Nanobody variants against Bacillus subtilis YxiG

The starting design was a 118-residue nanobody (VHH) that could not be placed reliably on its target, the uncharacterized Bacillus subtilis protein YxiG. All structures and outcomes here were predicted by a model, and none was measured.

Target sequence: MTMYQTINEWVDYIDKGCSVLHLDFNVFKKELSLDIKVFEDEGEYTHKISFQNVASAYYSADVGDMRLEKIDPEEYNWQVFEMSYHPEGIGNLSNSIIPEYQSNANFLIDMNRMLIAIEAETVRFDDQSFYAYQLNTK

Starting nanobody: EVQLVESGGGLVQPGGSLRLSCAASGFKLDFKYMSWVRQAPGKGLEWIGRIFGDGDTDYNPSLKSLVTISRDNSKNTLYLQMNSLRAEDTATYYCARVRYSSLGLAYWGQGTTVTVSS

Co-folded model of the target and the binder:
Amino acid sequence: MTMYQTINEWVDYIDKGCSVLHLDFNVFKKELSLDIKVFEDEGEYTHKISFQNVASAYYSADVGDMRLEKIDPEEYNWQVFEMSYHPEGIGNLSNSIIPEYQSNANFLIDMNRMLIAIEAETVRFDDQSFYAYQLNTK
Amino acid sequence: EVQLVESGGGLVQPGGSLRLSCAASGFKLDFKYMSWVRQAPGKGLEWIGRIFGDGDTDYNPSLKSLVTISRDNSKNTLYLQMNSLRAEDTATYYCARVRYSSLGLAYWGQGTTVTVSS
């Protein structure tokens, strides 16, 4: 049985292979959540990731040539290519049109070329909550 | 444990062809950004190309006609096919997993050496 004690242990577990089943951003509650399916040797497991007290979010539909191409949601590959935690902030983001966005995001999700960067105070993996905000203002 | 193991290098005559392999373990290859890079003796890294999770490829324009990147998801293995090899293609070849947050190569193997010599 695997016990996860840190954000990085959870992120490393998820990053091995996972698909997004559902994504929701409730701006009035400042909550962004994902339901994911993680593939393990013994089978598949569903987890919920909740980003809480979201201060900012950045979304880019595609980082390549296909930014404005139509997506068939039934055929799109909703796998997570990267999830990463940046307690000091990611610093800088880019897309194919604008080379630099300044960002304090502490989480990055690359979902098959859909880039999501999230600045959140707390992240919850299933029933486990972690304080995630470690930026020094100025 | 994440590992990438390159193989298939060796001595080849000018004009020849060679296919390199990269066996991945500890993660699923098919939806990760993967690249091939090379380093000639005494020179810096040269990007060869990459393959996206959906199978699309993107190549260094100077090498585009000479190389092909492919993979076999059932074997969790990445390939680099090289044609019309020249002495300047002598290098150590690496496969690597690319991550946006790392601004490049996050994990890479120990490399496989290709020597092109008449």

Residues are numbered sequentially along each chain, without an antibody numbering scheme. Every mutation was in the nanobody, and each mutant was built on and compared with the running best, initially the starting design.

1. Lys32→Met + Ser101→Asn changed CDR1 and CDR3, where neither original residue had contacts that could be trusted. The mutant underperformed in silico and was dropped. Its placement was still uncertain, so no contact could explain the decline.

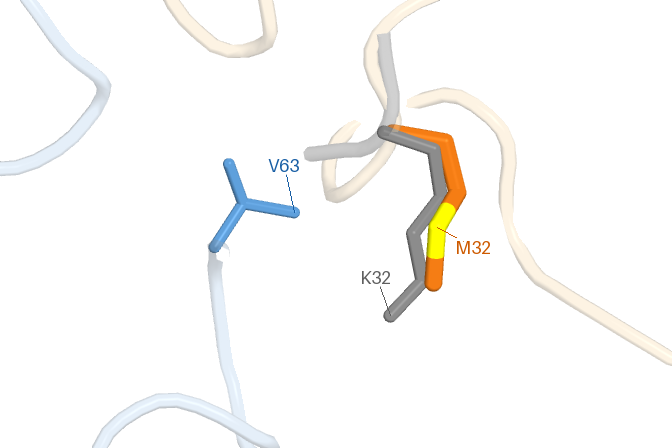
Lys32→Met near target Val63, with the old binder laid onto the new pose, the old side chain gray, the new one orange and the target residue blue. Only one of the repeated predictions is pictured each time, with dashes for its possible hydrogen bonds; a bond that most other predictions lack is treated as absent in the text.

2. Gly53→Asn added a side chain at a CDR2 position with no assignable contacts. This was a slightly better predicted binder and became the running best. The nanobody now had a defined pose, in which Asn53 hydrogen-bonded to target Gln79 and lay against target Phe81. A small amide probably suited this spot because it could pair with another amide while fitting beside the ring.

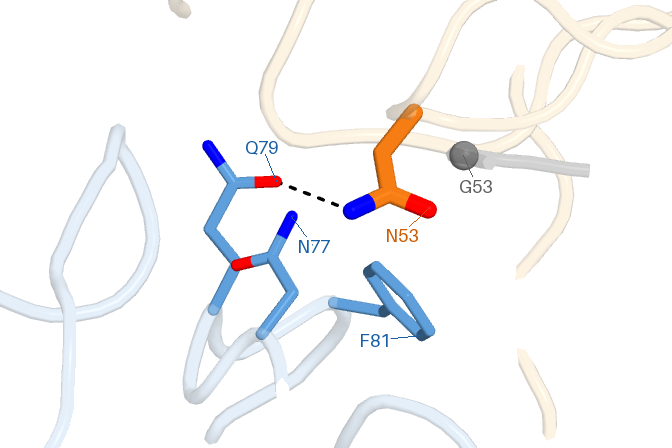
Gly53→Asn with target Asn77, Gln79 and Phe81.

3. Lys28→Phe + Asp30→Gly + Arg99→Lys altered three charged residues. In CDR1, Lys28 had a backbone-to-backbone hydrogen bond with target Lys16 and leaned on target Phe39, while Asp30 grazed target Gln79. In CDR3, Arg99 formed salt bridges with target Asp15 and Glu82. The combination was superior by the score and was carried forward. Phe28 kept the backbone bond and covered target Phe39 and Glu40, and Gly30 still brushed target Gln79. Lys99 rested against target Glu82 without either salt bridge, and the nanobody's Lys32 gained a hydrogen bond to the backbone of target Val80. Aromatic packing may have helped offset the lost salt bridges, but the three contributions could not be separated.

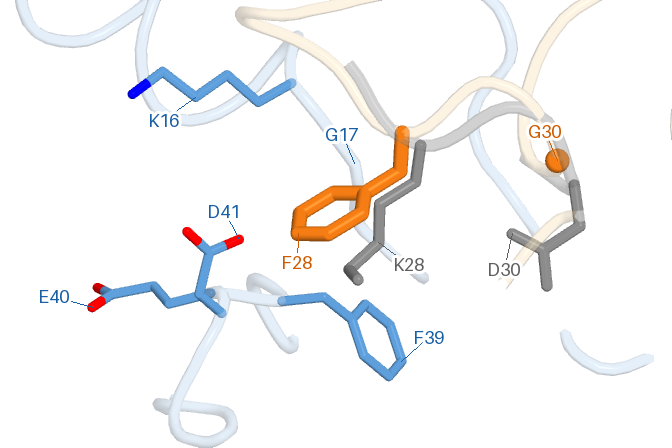
Lys28→Phe + Asp30→Gly with target Lys16, Phe39 and Glu40.

4. Gly26→Leu + Tyr100→Gly added bulk to CDR1 and removed it from CDR3. Gly26 had only skimmed target Lys16. Tyr100 sat against target Leu93, Leu108, Asp110 and Leu115, hydrogen-bonded to the backbone of target Ser94, and bonded through its own backbone to target Glu82. The result was a far poorer predicted binder and was discarded. No dependable pose remained. Emptying a leucine-lined site and loosening CDR3 seemed the likeliest cause, although Leu26 may have contributed.

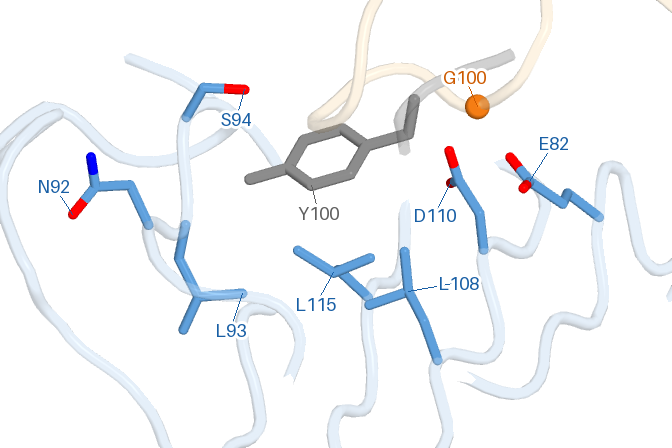
Tyr100→Gly with target Glu82, Leu93, Leu108 and Leu115.

5. Phe28→Arg replaced the ring lying on target Phe39 and Glu40. It was inferior by the score, so Phe28 stayed. Arg28 retained the backbone bond to target Lys16, still touched target Phe39, and added hydrogen bonds to the backbones of target Phe39 and Glu40. The nanobody's Tyr100 also picked up packing against target Ser94 and Asn95. The extra bonds apparently did not compensate for replacing a rigid ring with a flexible, charged chain that is costly to strip of water.

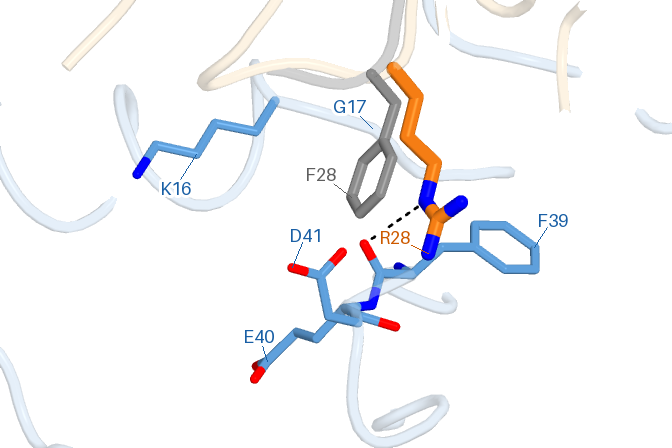
Phe28→Arg with target Lys16, Phe39 and Glu40.

6. Phe28→Met + Phe31→Asn removed two CDR1 rings, the first contacting target Phe39 and Glu40, the second nestled against target Gly17, Cys18, Phe39 and Gln79. This mutant underperformed badly in silico and was not kept. It could no longer be positioned with confidence. The two rings plausibly anchored CDR1 around target Phe39, though the pair did not reveal which loss mattered more.

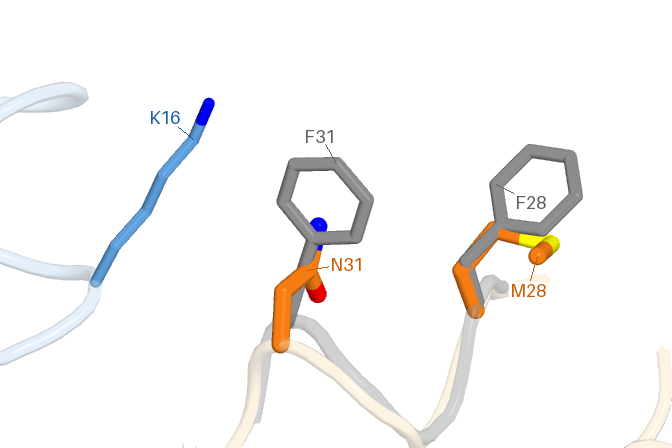
Phe28→Met + Phe31→Asn near target Lys16, with the old binder laid onto the new pose.

7. Phe31→Tyr + Lys32→Asn + Tyr100→Trp enlarged the rings facing target Cys18 and the target leucines, and shortened Lys32. That lysine had formed a salt bridge with target Asp15, lain against target Phe81, and hydrogen-bonded to the target backbone at Asp15, Val80 and Phe81. By the score the mutant was far inferior, and the running best stood. Its pose was unresolved. Crowding by the larger rings or the short reach of the uncharged asparagine could each have been responsible.

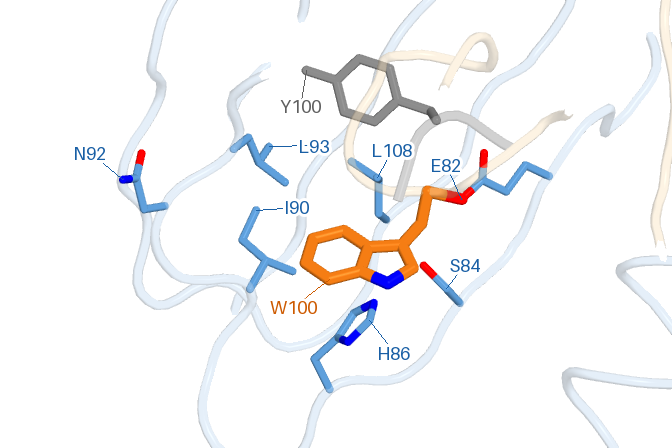
Tyr100→Trp with target Glu82, Ser84, His86, Leu93 and Leu108.

8. Phe52→Thr + Val98→Trp changed residues in CDR2 and CDR3 that had no persistent contact with the target. The pair outperformed the running best in silico by a wide margin and replaced it. Thr52 still made no lasting contact and Trp98 only grazed target Asp110, so the contacts did not explain the gain. An effect on loop shape was possible, from either mutation or both.

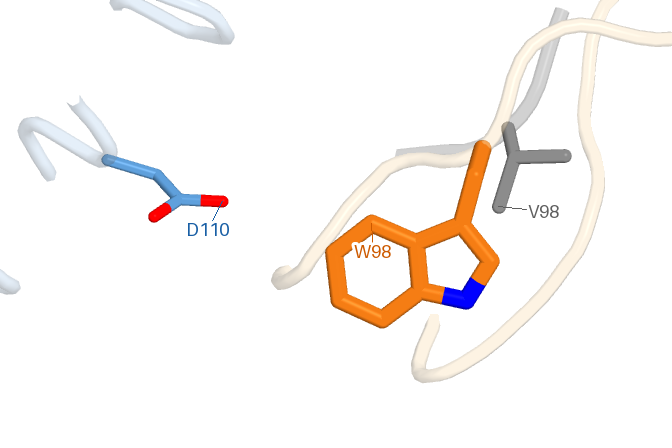
Val98→Trp with target Asp110.

9. Gly30→Thr + Tyr33→Ile altered a residue that brushed target Gln79 and another that rested on target Phe81. The mutant was about level by the score and was not adopted. Both new residues kept those contacts, while the nanobody's Phe28 lost its packing against target Glu40. Position 33 seemed able to cover the target ring with either an aromatic or a branched aliphatic side chain.

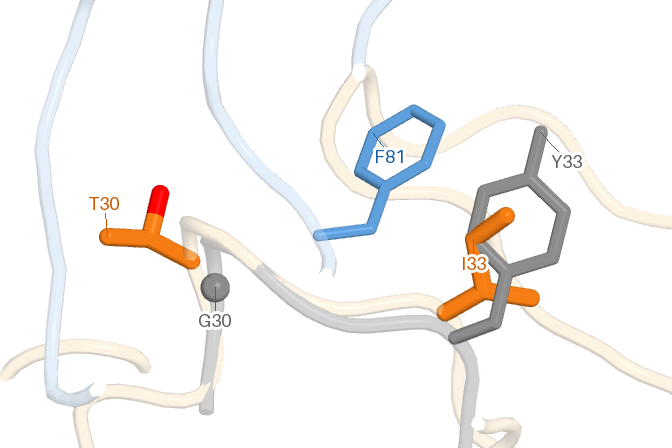
Gly30→Thr + Tyr33→Ile with target Phe81.

10. Tyr100→Gln put an amide in place of the ring that lay among the target leucines and bonded to target Ser94. Predicted binding hardly changed, and Tyr100 was retained. Gln100 lost target Leu93 but preserved the hydrogen bonds to target Glu82 and Ser94, along with packing against target Leu108, Asp110 and Leu115. A ring was apparently dispensable if the replacement could both pack and reach the polar partner.

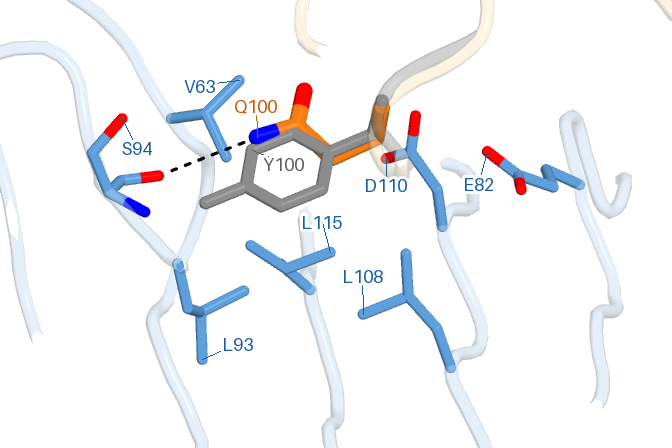
Tyr100→Gln with target Glu82, Leu93, Ser94, Leu108 and Leu115.

11. Phe28→Pro changed the residue that bonded to the backbone of target Lys16 and now lay against target Lys16, Phe39 and Glu40. A far poorer predicted binder resulted, and it was set aside. No credible pose survived. Proline lacks a backbone NH and restricts the chain's geometry, so it probably disrupted the backbone pairing as well as removing the aromatic packing.

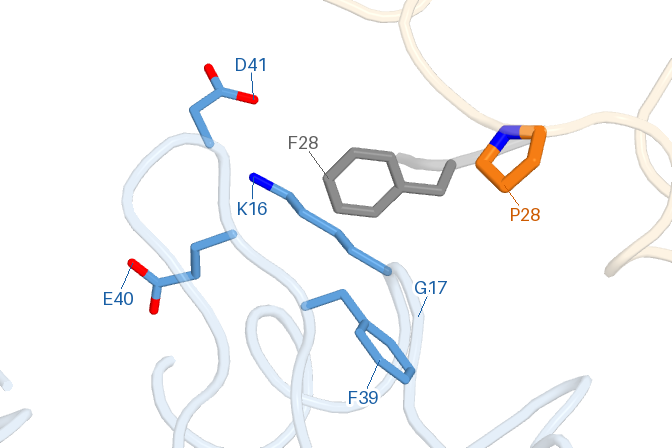
Phe28→Pro with target Lys16, Gly17, Phe39 and Glu40.

12. Trp98→Glu + Tyr100→Phe + Leu103→Gly all fell in CDR3. Trp98 had lightly touched target Asp110, Tyr100 occupied the leucine-lined site, and Leu103 had no stable contact. In silico the mutant roughly matched the running best, which stayed in place. Glu98 and Gly103 made no consistent contacts. Phe100 kept the backbone bond to target Glu82 and packing against target Leu93, Leu108 and Leu115, but lost target Ser94 and Asp110. This suggested that neither the tyrosine hydroxyl nor Trp98 was essential, at least in this combination.

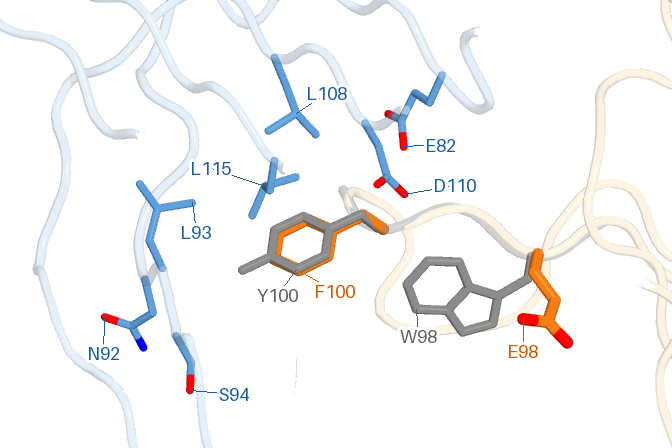
Trp98→Glu + Tyr100→Phe with target Leu93, Ser94, Leu108 and Asp110.

13. Tyr100→Leu exchanged the ring reaching target Leu93 and Ser94 for a shorter hydrophobic group. It underperformed in silico and was dropped. Leu100 held the backbone bond to target Glu82 and touched target Leu108, Asp110 and Leu115, but reached neither Leu93 nor Ser94 on the target. Glutamine and phenylalanine had each kept one of those partners, so reach may have mattered more than hydrophobicity alone.

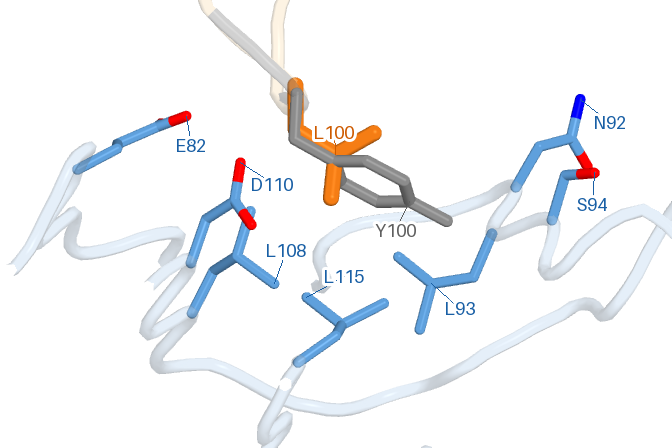
Tyr100→Leu with target Leu93, Ser94, Leu108 and Leu115.

14. Phe28→Asn + Ser101→Tyr removed the ring beside target Lys16, Phe39 and Glu40, and enlarged a serine whose backbone and hydroxyl both bonded to target Glu82. The mutant proved far inferior by the score and was discarded. Its placement became unreliable. Lost CDR1 packing, a bulky ring at a close polar contact, or both could have accounted for this.

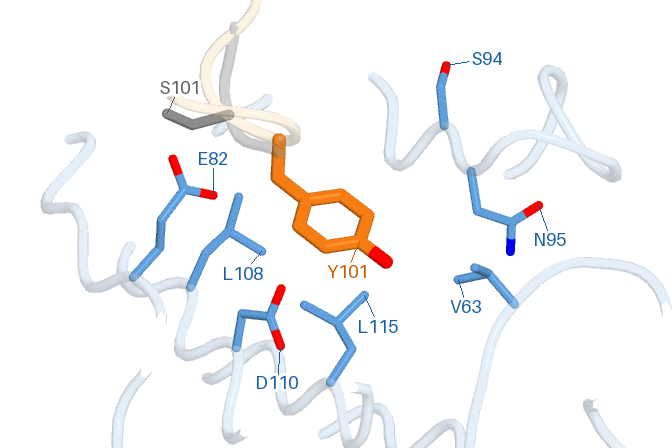
Ser101→Tyr with target Val63, Glu82, Ser94 and Asp110.

15. Phe28→Pro + Tyr100→Phe + Leu103→Gly changed the residue paired with target Lys16, the ring among the target leucines, and a residue without a regular target partner. This was a much poorer predicted binder and was not kept. No trustworthy pose emerged. Pro28 was the likely cause, since it had been very damaging alone and the other two mutations had been tolerated in mutant 12.

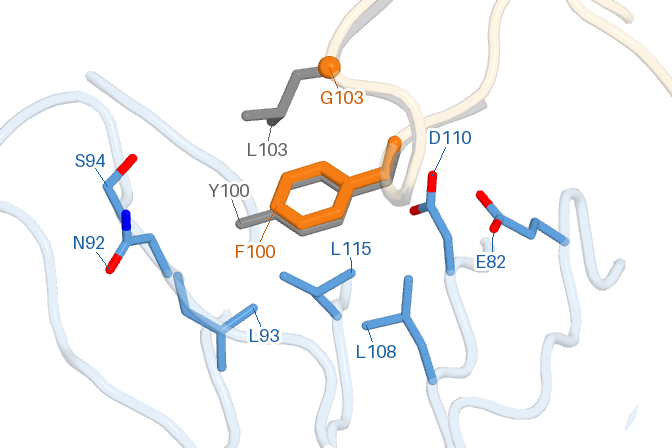
Tyr100→Phe + Leu103→Gly with target Glu82, Leu93, Leu108 and Leu115.

The overall best was mutant 8, which carried Lys28→Phe + Asp30→Gly + Phe52→Thr + Gly53→Asn + Val98→Trp + Arg99→Lys. It was a far better predicted binder than the start, with a confidently modelled interface.

Final sequence: EVQLVESGGGLVQPGGSLRLSCAASGFFLGFKYMSWVRQAPGKGLEWIGRITNDGDTDYNPSLKSLVTISRDNSKNTLYLQMNSLRAEDTATYYCARWKYSSLGLAYWGQGTTVTVSS

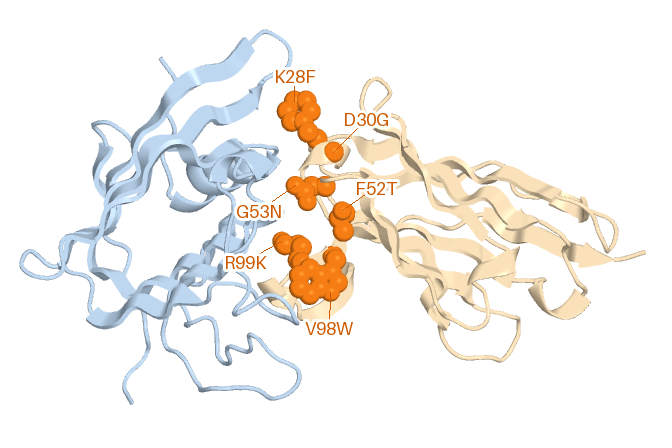
The whole final complex, with the target pale blue, the nanobody pale orange and side chains that differ from the start as orange spheres.

Against YxiG, the predictions favored two packing sites joined by polar contacts. At the first, the nanobody's Phe27 lay against target Lys16, while its Phe28 and Phe31 gathered around target Phe39. Position 28 did best with an aromatic ring and a backbone free to hydrogen-bond. At the second, position 100 was best served by a side chain that packed against target Leu108 and Leu115 and also reached target Leu93 or Ser94, as tyrosine, glutamine and phenylalanine did.

Between these sites, the favored design used a long, positive Lys32 to reach the target backbone, Arg97 to pair with target Asp15, a small amide at 53 for target Gln79, and Ser101 for target Glu82. These roles rested mainly on modelled contacts, as only position 53 was varied alone. Nanobody positions 30, 33, 98 and 103 appeared tolerant, and Thr52 with Trp98 was favored for reasons the contacts left open.

The predictions argued against proline or arginine at 28 and leucine at 100. With less certainty, because other mutations came along, they also disfavored stripping the rings from 28 and 31, shortening Lys32, placing glycine or tryptophan at 100, and adding bulk at 101.